Designing a minibinder against a Bacteroidota LuxR family regulator

The starting design is a helical minibinder of 87 residues that rests on two patches of its target, a LuxR family transcriptional regulator from Bacteroidota (the sequence may cover just one domain). The structures and binding outcomes described here are all computed, and no affinity measurement backs them.

Target sequence: MNKIDKKQLKAEFLDSKPLMGVLTIYNRVENKTYIADSLNLTALSNRIRFMLNMGQFDNKNLQADWNQLGEGNFLFENAVIIPFENDKIIDYKRVVHHAATELKSKVSETTSIY

Starting design: GEEEIQAQEIEFLVEKLLKEEKIDEKVGKSVLESIEKLKKAVKKSPQAGKKRLAKQKKKVDKKVDEDTANEIFNENLILLQILIKNN

Predicted starting complex, target first:
């Protein structure tokens, strides 16, 4: 393992590109799904899990089920991954929002949506 | 160690967000100051650290767009986890 090199660490940080797309959180017991889009799926997933474990998540129905059933009954999945395209100007916020809307329409045919 | 590396990652994120004009200097300074506030809180207890992070999240959410807030939160959460592990 190399000695810590601040210039190299900074360069690696700046070159990273997080996955973007649509996160689903599936309640196996109640057959309910939470759906949210993000430009950084890992950051979104980490934040939601932390807030749910603190009892402070904004979706009251999901929070209640999380408290009653426990984390082990929920499946976190990056249901849609939107590829980054270097050479194009793309409004990725709009793209991930649209993908989440389409997924909600499809999933709602068989599953309750939080 | 891990703590110093993560603190540097938070500094890099703040620098990047300032350059991209996604945060102002006041928010950037607040995020950097939270590093020491998290350290102090975790010394009292892991739960105090978690409460401090949740408090910071609420303040940041009011000032920046959701994706920026989530990136800031994620880097601070990683620091919190390191601090709890090492305490």
């Amino acid at each position: 393992m190399n000695k810590i090199d601040k210039k190299q660490l900074k360069a690696e940080f700046l070159d990273s590109k997080p996955l973007m797309g649509v996160l689903t959180i599936y309640n196996r017991v109640e057959n309910k799904t939470y759906i949210a889009d993000s430009l950084n799926l890992t950051a979104l997933s980490n934040r939601i899990r932390f807030m749910l474990n603190m009892g402070q998540f904004d979706n009251k129905n999901l929070q209640a089920d999380w408290n009653q059933l426990g984390e082990g009954n929920f499946l976190f999945e990056n249901a849609v991954i939107i590829p980054f395209e270097n050479d194009k100007i793309i409004d990725y916020k709009r793209v991930v929002h649209h993908a989440a809307t389409e997924l909600k329409s499809k999933v709602s045919e068989t599953t309750s949506i939080y | 160690g891990e703590e110093e590396i993560q603190a540097q990652e938070i500094e890099f994120l703040v620098e990047k967000l300032l350059k991209e004009e996604k945060i102002d200097e006041k928010v950037g300074k607040s995020v950097l100051e939270s590093i020491e506030k998290l350290k102090k809180a975790v010394k009292k207890s892991p739960q105090a650290g978690k409460k401090r992070l949740a408090k910071q999240k609420k303040k940041v959410d009011k000032k920046v767009d959701e994706d920026t807030a989530n990136e800031i939160f994620n880097e601070n959460l990683i620091l919190l986890q390191i601090l709890i592990k090492n305490n």

The binder's first helix lies against target Leu9, Lys10, Phe13 and Leu14. Its third and fourth helices cover a second patch, which includes target Ala43, Asn46, Arg47, Phe50, Met51 and Met54. Each round makes substitutions in the current lead, initially the starting design, and is judged against it. Substitutions always refer to binder residues.

What does Ile5→Val/Phe12→Trp/Leu77→Arg do? It is predicted to destabilize the complex severely. In the first helix, Ile5 lies against target Ile4 and Leu9, and Phe12 against target Leu9, Lys10 and Phe13. In the fourth, Leu77 meets target Asn46 and Phe50. The variant cannot be placed reliably on the target. A bulkier ring or a charge on a greasy surface could be responsible, but this round cannot separate them.

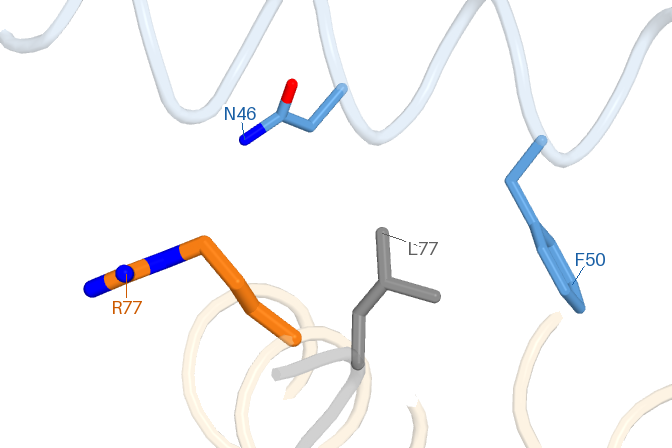
Leu77→Arg, overlaid on the earlier pose near target Asn46 and Phe50, with the old side chain gray, the new one orange and target residues blue. The close-ups each come from a single predicted structure, whose polar contacts are dashed; the description keeps to bonds found in a majority of the models.

How does Leu77→Phe fare? It is predicted to improve binding greatly, and this variant becomes the current lead. Phenylalanine keeps leucine's partners, target Asn46 and Phe50, and its broad ring probably covers them more fully. Elsewhere, binder Asp65 loses its salt bridge to target Lys93, while binder Asp67 comes to rest against that lysine.

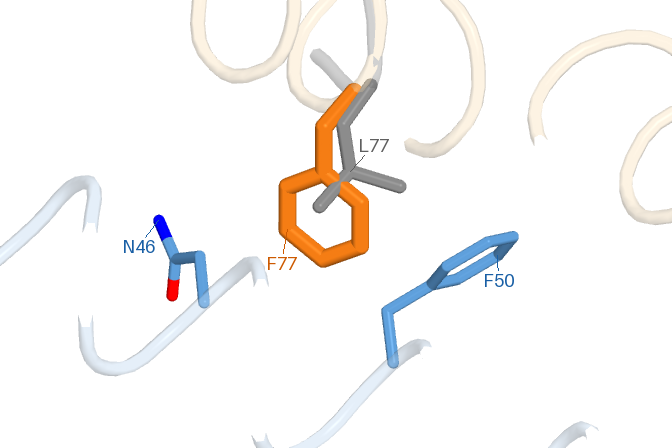
Leu77→Phe with target Asn46 and Phe50.

What follows from Glu15→Gln, in the first helix? The substitution is predicted to be strongly deleterious and is dropped. Glu15 forms a salt bridge with target Lys10, whereas glutamine, similar in size but uncharged, finds no lasting partner. Binder Ile5 and Gln8 also lose hold of target Leu9, and Gln8 of target Lys6, suggesting that the charge pair helps seat this whole stretch of helix.

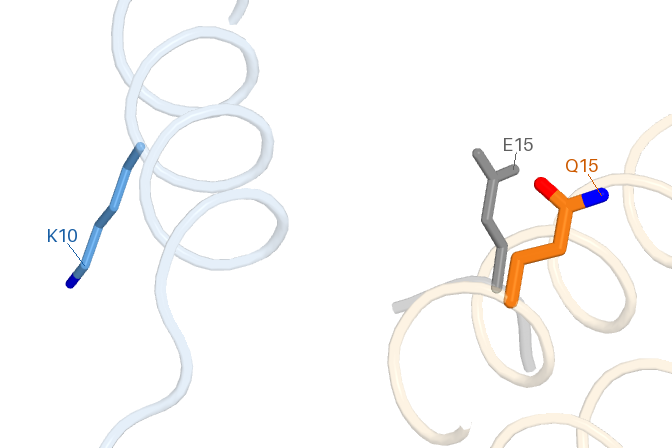
Glu15→Gln with target Lys10.

What is the effect of Asn70→Met, in the fourth helix? Binding is predicted to be badly impaired, so the lead stands. Asn70 hydrogen-bonds to target Arg47, a bond that the longer, largely nonpolar methionine is poorly equipped to replace. No dependable bound arrangement emerges, and the lost polar partner is a plausible cause.

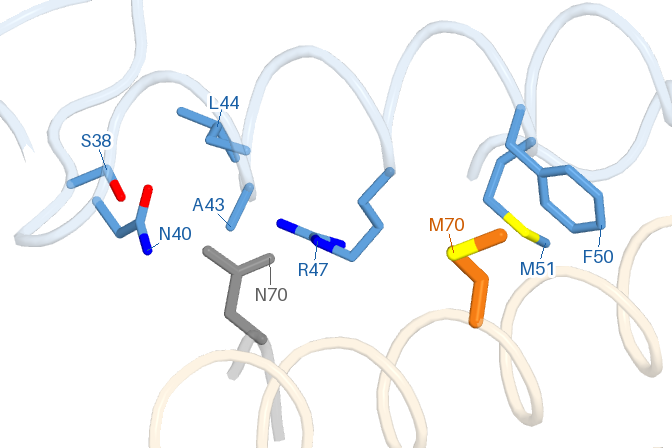
Asn70→Met, overlaid on the earlier pose near target Ala43, Leu44 and Arg47.

And Lys57→Asp, in the third helix? This is predicted to destabilize the complex sharply and is discarded. Lys57 sits close to the like charge of target Arg47, so an acid might seem attractive. But lysine's long chain also leans on target Arg47 and Met51, and aspartate may be too short and polar to do so. The variant's placement is too uncertain to confirm this.

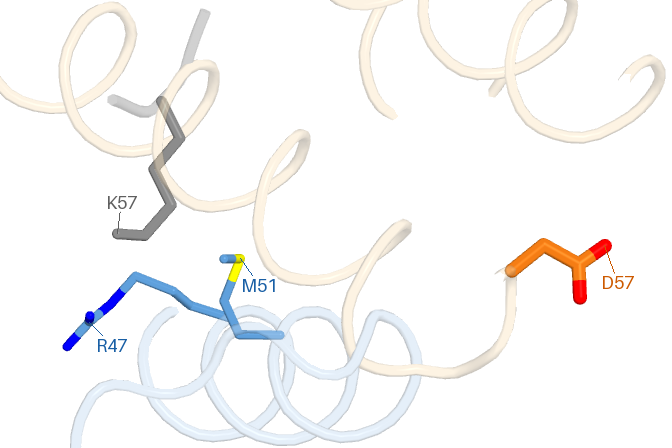
Lys57→Asp, overlaid on the earlier pose near target Arg47 and Met51.

What happens with Lys50→Phe/Leu53→Ala/Lys57→Arg, all in the third helix? The set is predicted to be highly deleterious and is not kept. In the lead, binder Lys50 contacts target Phe50 and Met54, and binder Leu53 also rests on that phenylalanine. Alanine offers less surface, and arginine at 57 retains a positive charge near target Arg47. With no trustworthy model of the complex, the blame cannot be apportioned.

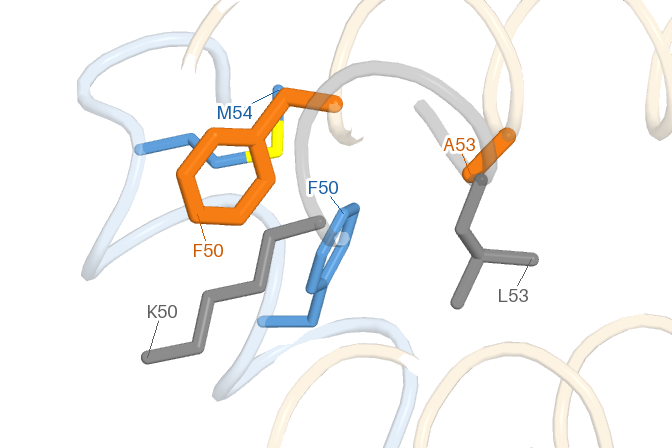
Lys50→Phe and Leu53→Ala with target Phe50 and Met54.

How does the first helix respond to Lys16→Arg? The swap is predicted to impair binding heavily, leaving the lead unchanged. Lys16 lies along target Leu14, and the arginine variant has no reliable placement. Both side chains are long and positive, and the contacts do not explain so large an effect.

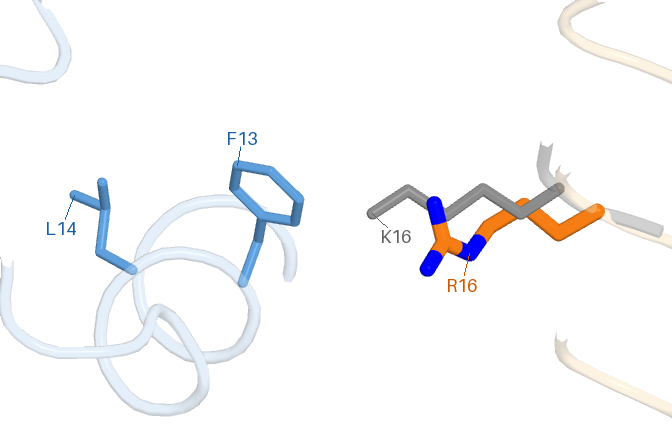
Lys16→Arg with target Phe13 and Leu14.

What about Ile5→Val by itself? It is predicted to be neutral, and Ile5 stays. Valine is a carbon smaller but still reaches target Leu9. Although the lead has since changed, this suggests that the first round's predicted loss owed more to the substitutions at 12 or 77.

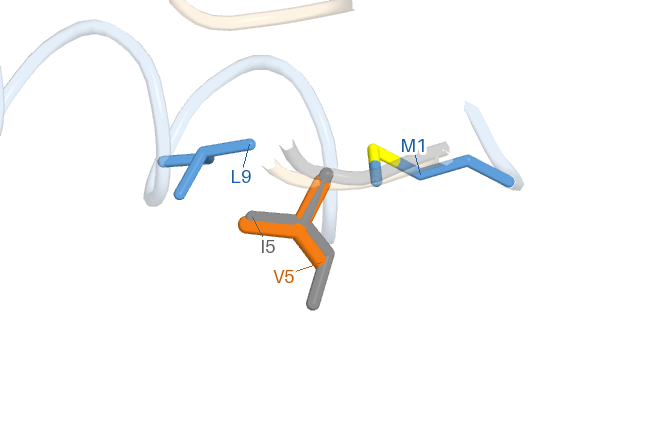
Ile5→Val with target Met1 and Leu9.

What comes of Gln47→Leu/Asn70→Phe/Phe73→Asp? A large destabilization of the complex is predicted, and all three are set aside. Binder Gln47, in the third helix, only grazes target Met54. The other two are more involved: Asn70 bonds to target Arg47, and Phe73, in the fourth helix, lies across target Arg47 and Phe50. Losing the hydrogen bond or trading the ring for a charge could each be costly, but the variant's position is too uncertain to tell.

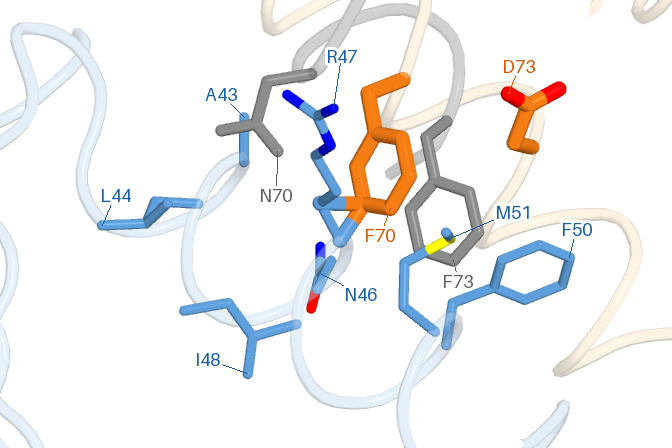
Asn70→Phe and Phe73→Asp with target Asn46, Arg47 and Phe50.

How does Glu9→Phe/Lys16→His/Leu53→Ala compare with the lead? It is predicted to impair binding severely and is dropped. Binder Glu9, in the first helix, just brushes target Leu9 and Phe13, while Lys16 and Leu53 cover target Leu14 and Phe50 respectively. No convincing complex is obtained. Leu53→Ala has now appeared in two poorly faring sets, but never alone, so its role remains open.

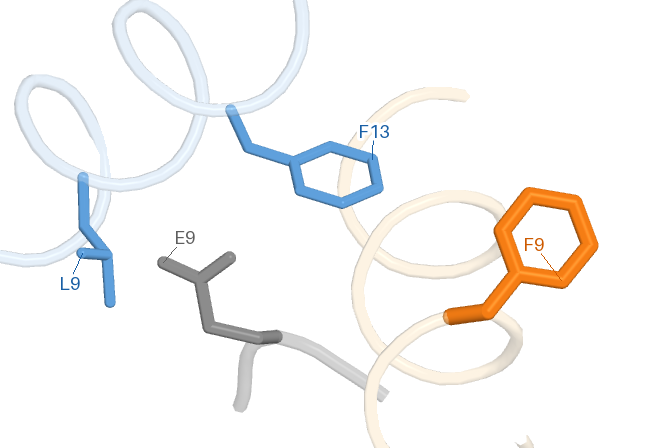
Glu9→Phe, overlaid on the earlier pose near target Leu9 and Phe13.

What does Asn70→Asp bring? It is predicted to be beneficial and joins Phe77 in the current lead. Aspartate has nearly the shape of asparagine, and it turns the hydrogen bond with target Arg47 into a salt bridge while nestling against that side chain. Together with the methionine result, this suggests that the site suits a short polar residue, preferably one complementing the arginine's charge.

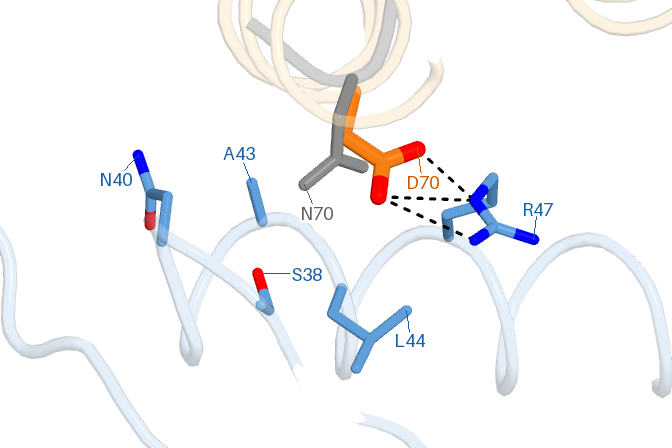
Asn70→Asp with target Ala43, Leu44 and Arg47.

What is the result of Glu9→Leu/Lys57→Tyr/Lys58→Leu? The trio is predicted to stabilize the complex, and all three are carried forward. Binder Leu9 settles onto target Leu9 and Phe13, which glutamate hardly reached. Tyr57 removes a positive charge beside target Arg47, hydrogen-bonds to it, and lies against both it and target Met51. Position 58, also in the third helix, trades a hydrogen bond with target Gln56 for nonpolar contact with Met51.

Nearby, binder Asp70 gains contact with target Ala43 and Leu44, and binder Phe73 with target Asn46. Better coverage of greasy surface and less repulsion are both plausible reasons, but no single substitution can take the credit.

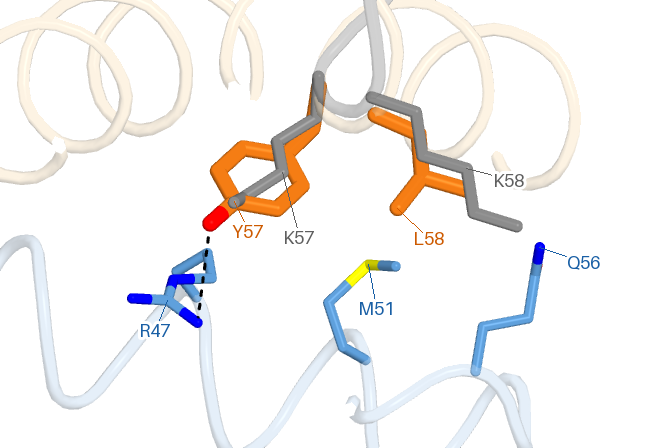
Lys57→Tyr and Lys58→Leu with target Arg47, Met51 and Gln56.

What does Gln8→Val change, in the first helix? Binding is predicted to stay about the same, so Gln8 is retained. Valine still touches target Lys6 and Leu9 but gives up glutamine's hydrogen bond to Lys6 and its contact with target Met1. Binder Phe12 picks up contact with that lysine, which may compensate.

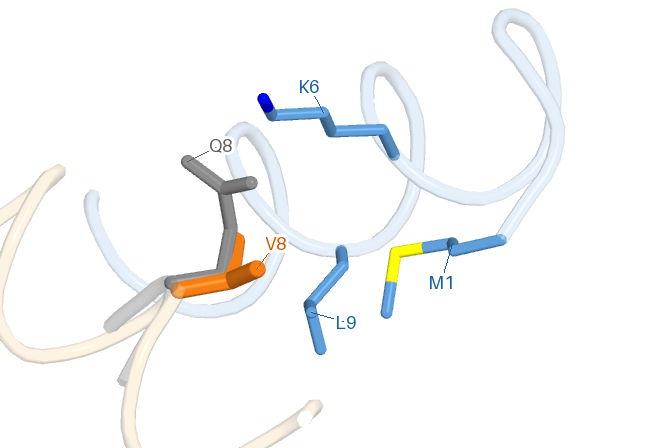
Gln8→Val with target Met1, Lys6 and Leu9.

How does Leu80→Ala, in the fourth helix, turn out? It is predicted to be neutral and is not adopted. Leu80 makes only glancing contact with target Phe50, so probably little is lost when alanine falls short of it. Binder Ala54 meanwhile comes against the same ring.

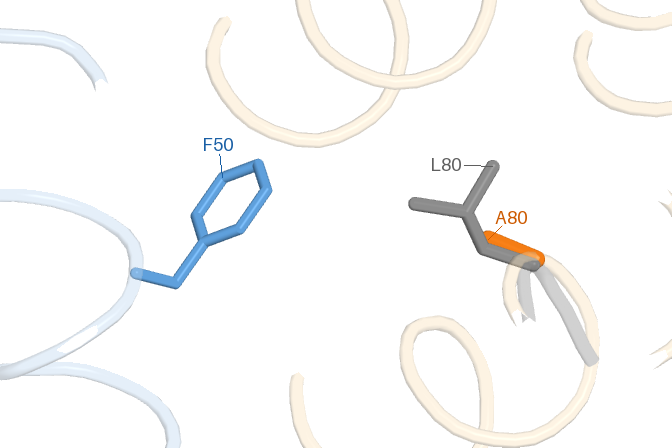
Leu80→Ala with target Phe50.

What happens with Tyr57→Gln/Leu58→Lys/Asp70→His? The combination is predicted to impair binding, and the lead holds. Gln57 keeps target Met51 but loses target Arg47. Lys58 leaves Met51 and bonds again to target Gln56. His70 still touches Arg47, without the salt bridge or the contacts with target Ala43 and Leu44. Binder Glu66 also loses its salt bridge to the arginine, although binder Asp61 forms one. A looser grip around Arg47 and Met51 is a likely explanation, with each substitution's share unknown.

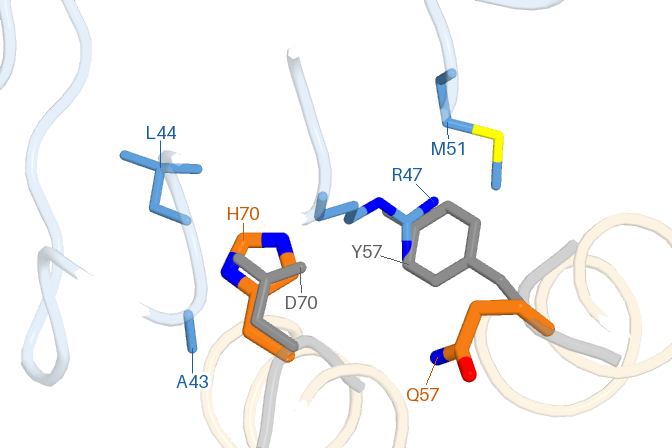
Asp70→His and Tyr57→Gln with target Ala43, Leu44, Arg47 and Met51.

What does Gln47→Glu do? It is predicted to leave binding essentially unchanged, and glutamine stays. Binder Gln47 is at the very edge of target Met54, and glutamate makes no persistent contact, consistent with a position that contributes little.

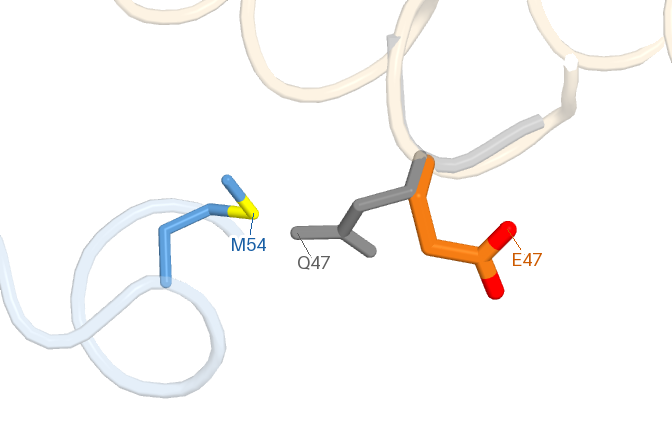
Gln47→Glu with target Met54.

The best design overall carries Glu9→Leu/Lys57→Tyr/Lys58→Leu/Asn70→Asp/Leu77→Phe. It is predicted to bind far better than the starting design, and its interface is modelled with confidence.

Final design: GEEEIQAQLIEFLVEKLLKEEKIDEKVGKSVLESIEKLKKAVKKSPQAGKKRLAKQYLKVDKKVDEDTADEIFNENFILLQILIKNN

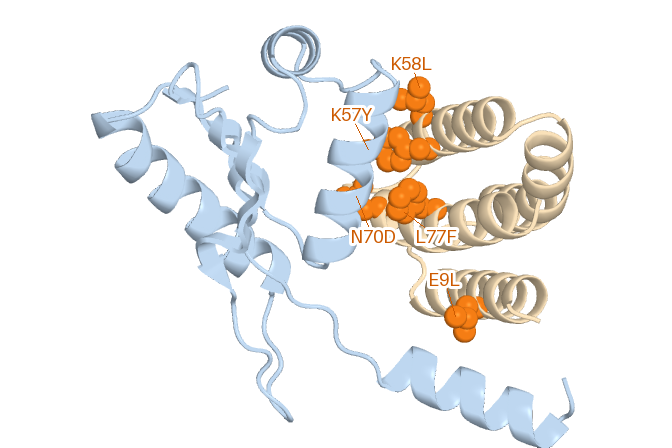
The whole final complex, with the target pale blue, the binder pale orange and side chains that differ from the start as orange spheres.

On the target's first patch, the predictions favor an acid at binder position 15 to pair with target Lys10, and lysine at 16 beside target Leu14. The favored design also covers target Leu9 and Phe13 with nonpolar side chains at binder positions 9, 12 and 13, though none was tested alone. Positions 5 and 8 tolerate valine, and the peripheral positions 47 and 80 tolerate glutamate and alanine respectively.

On the second patch, the clearest predicted preferences are phenylalanine at binder position 77, against target Asn46 and Phe50, and aspartate at 70, against target Arg47. Tyr57 and Leu58, favored as part of a set, cover target Met51, with the tyrosine also bonding to Arg47. Binder Leu53 and Phe73 add to the cover over Phe50, and binder Glu66, Asp67 and Asn74 supply polar links. The predictions argue against glutamine at 15, arginine at 16, aspartate at 57 and methionine at 70. Overall, they favor a binder that covers the target's greasy surfaces with well-fitted nonpolar side chains and meets target Lys10 and Arg47 with precisely placed acids.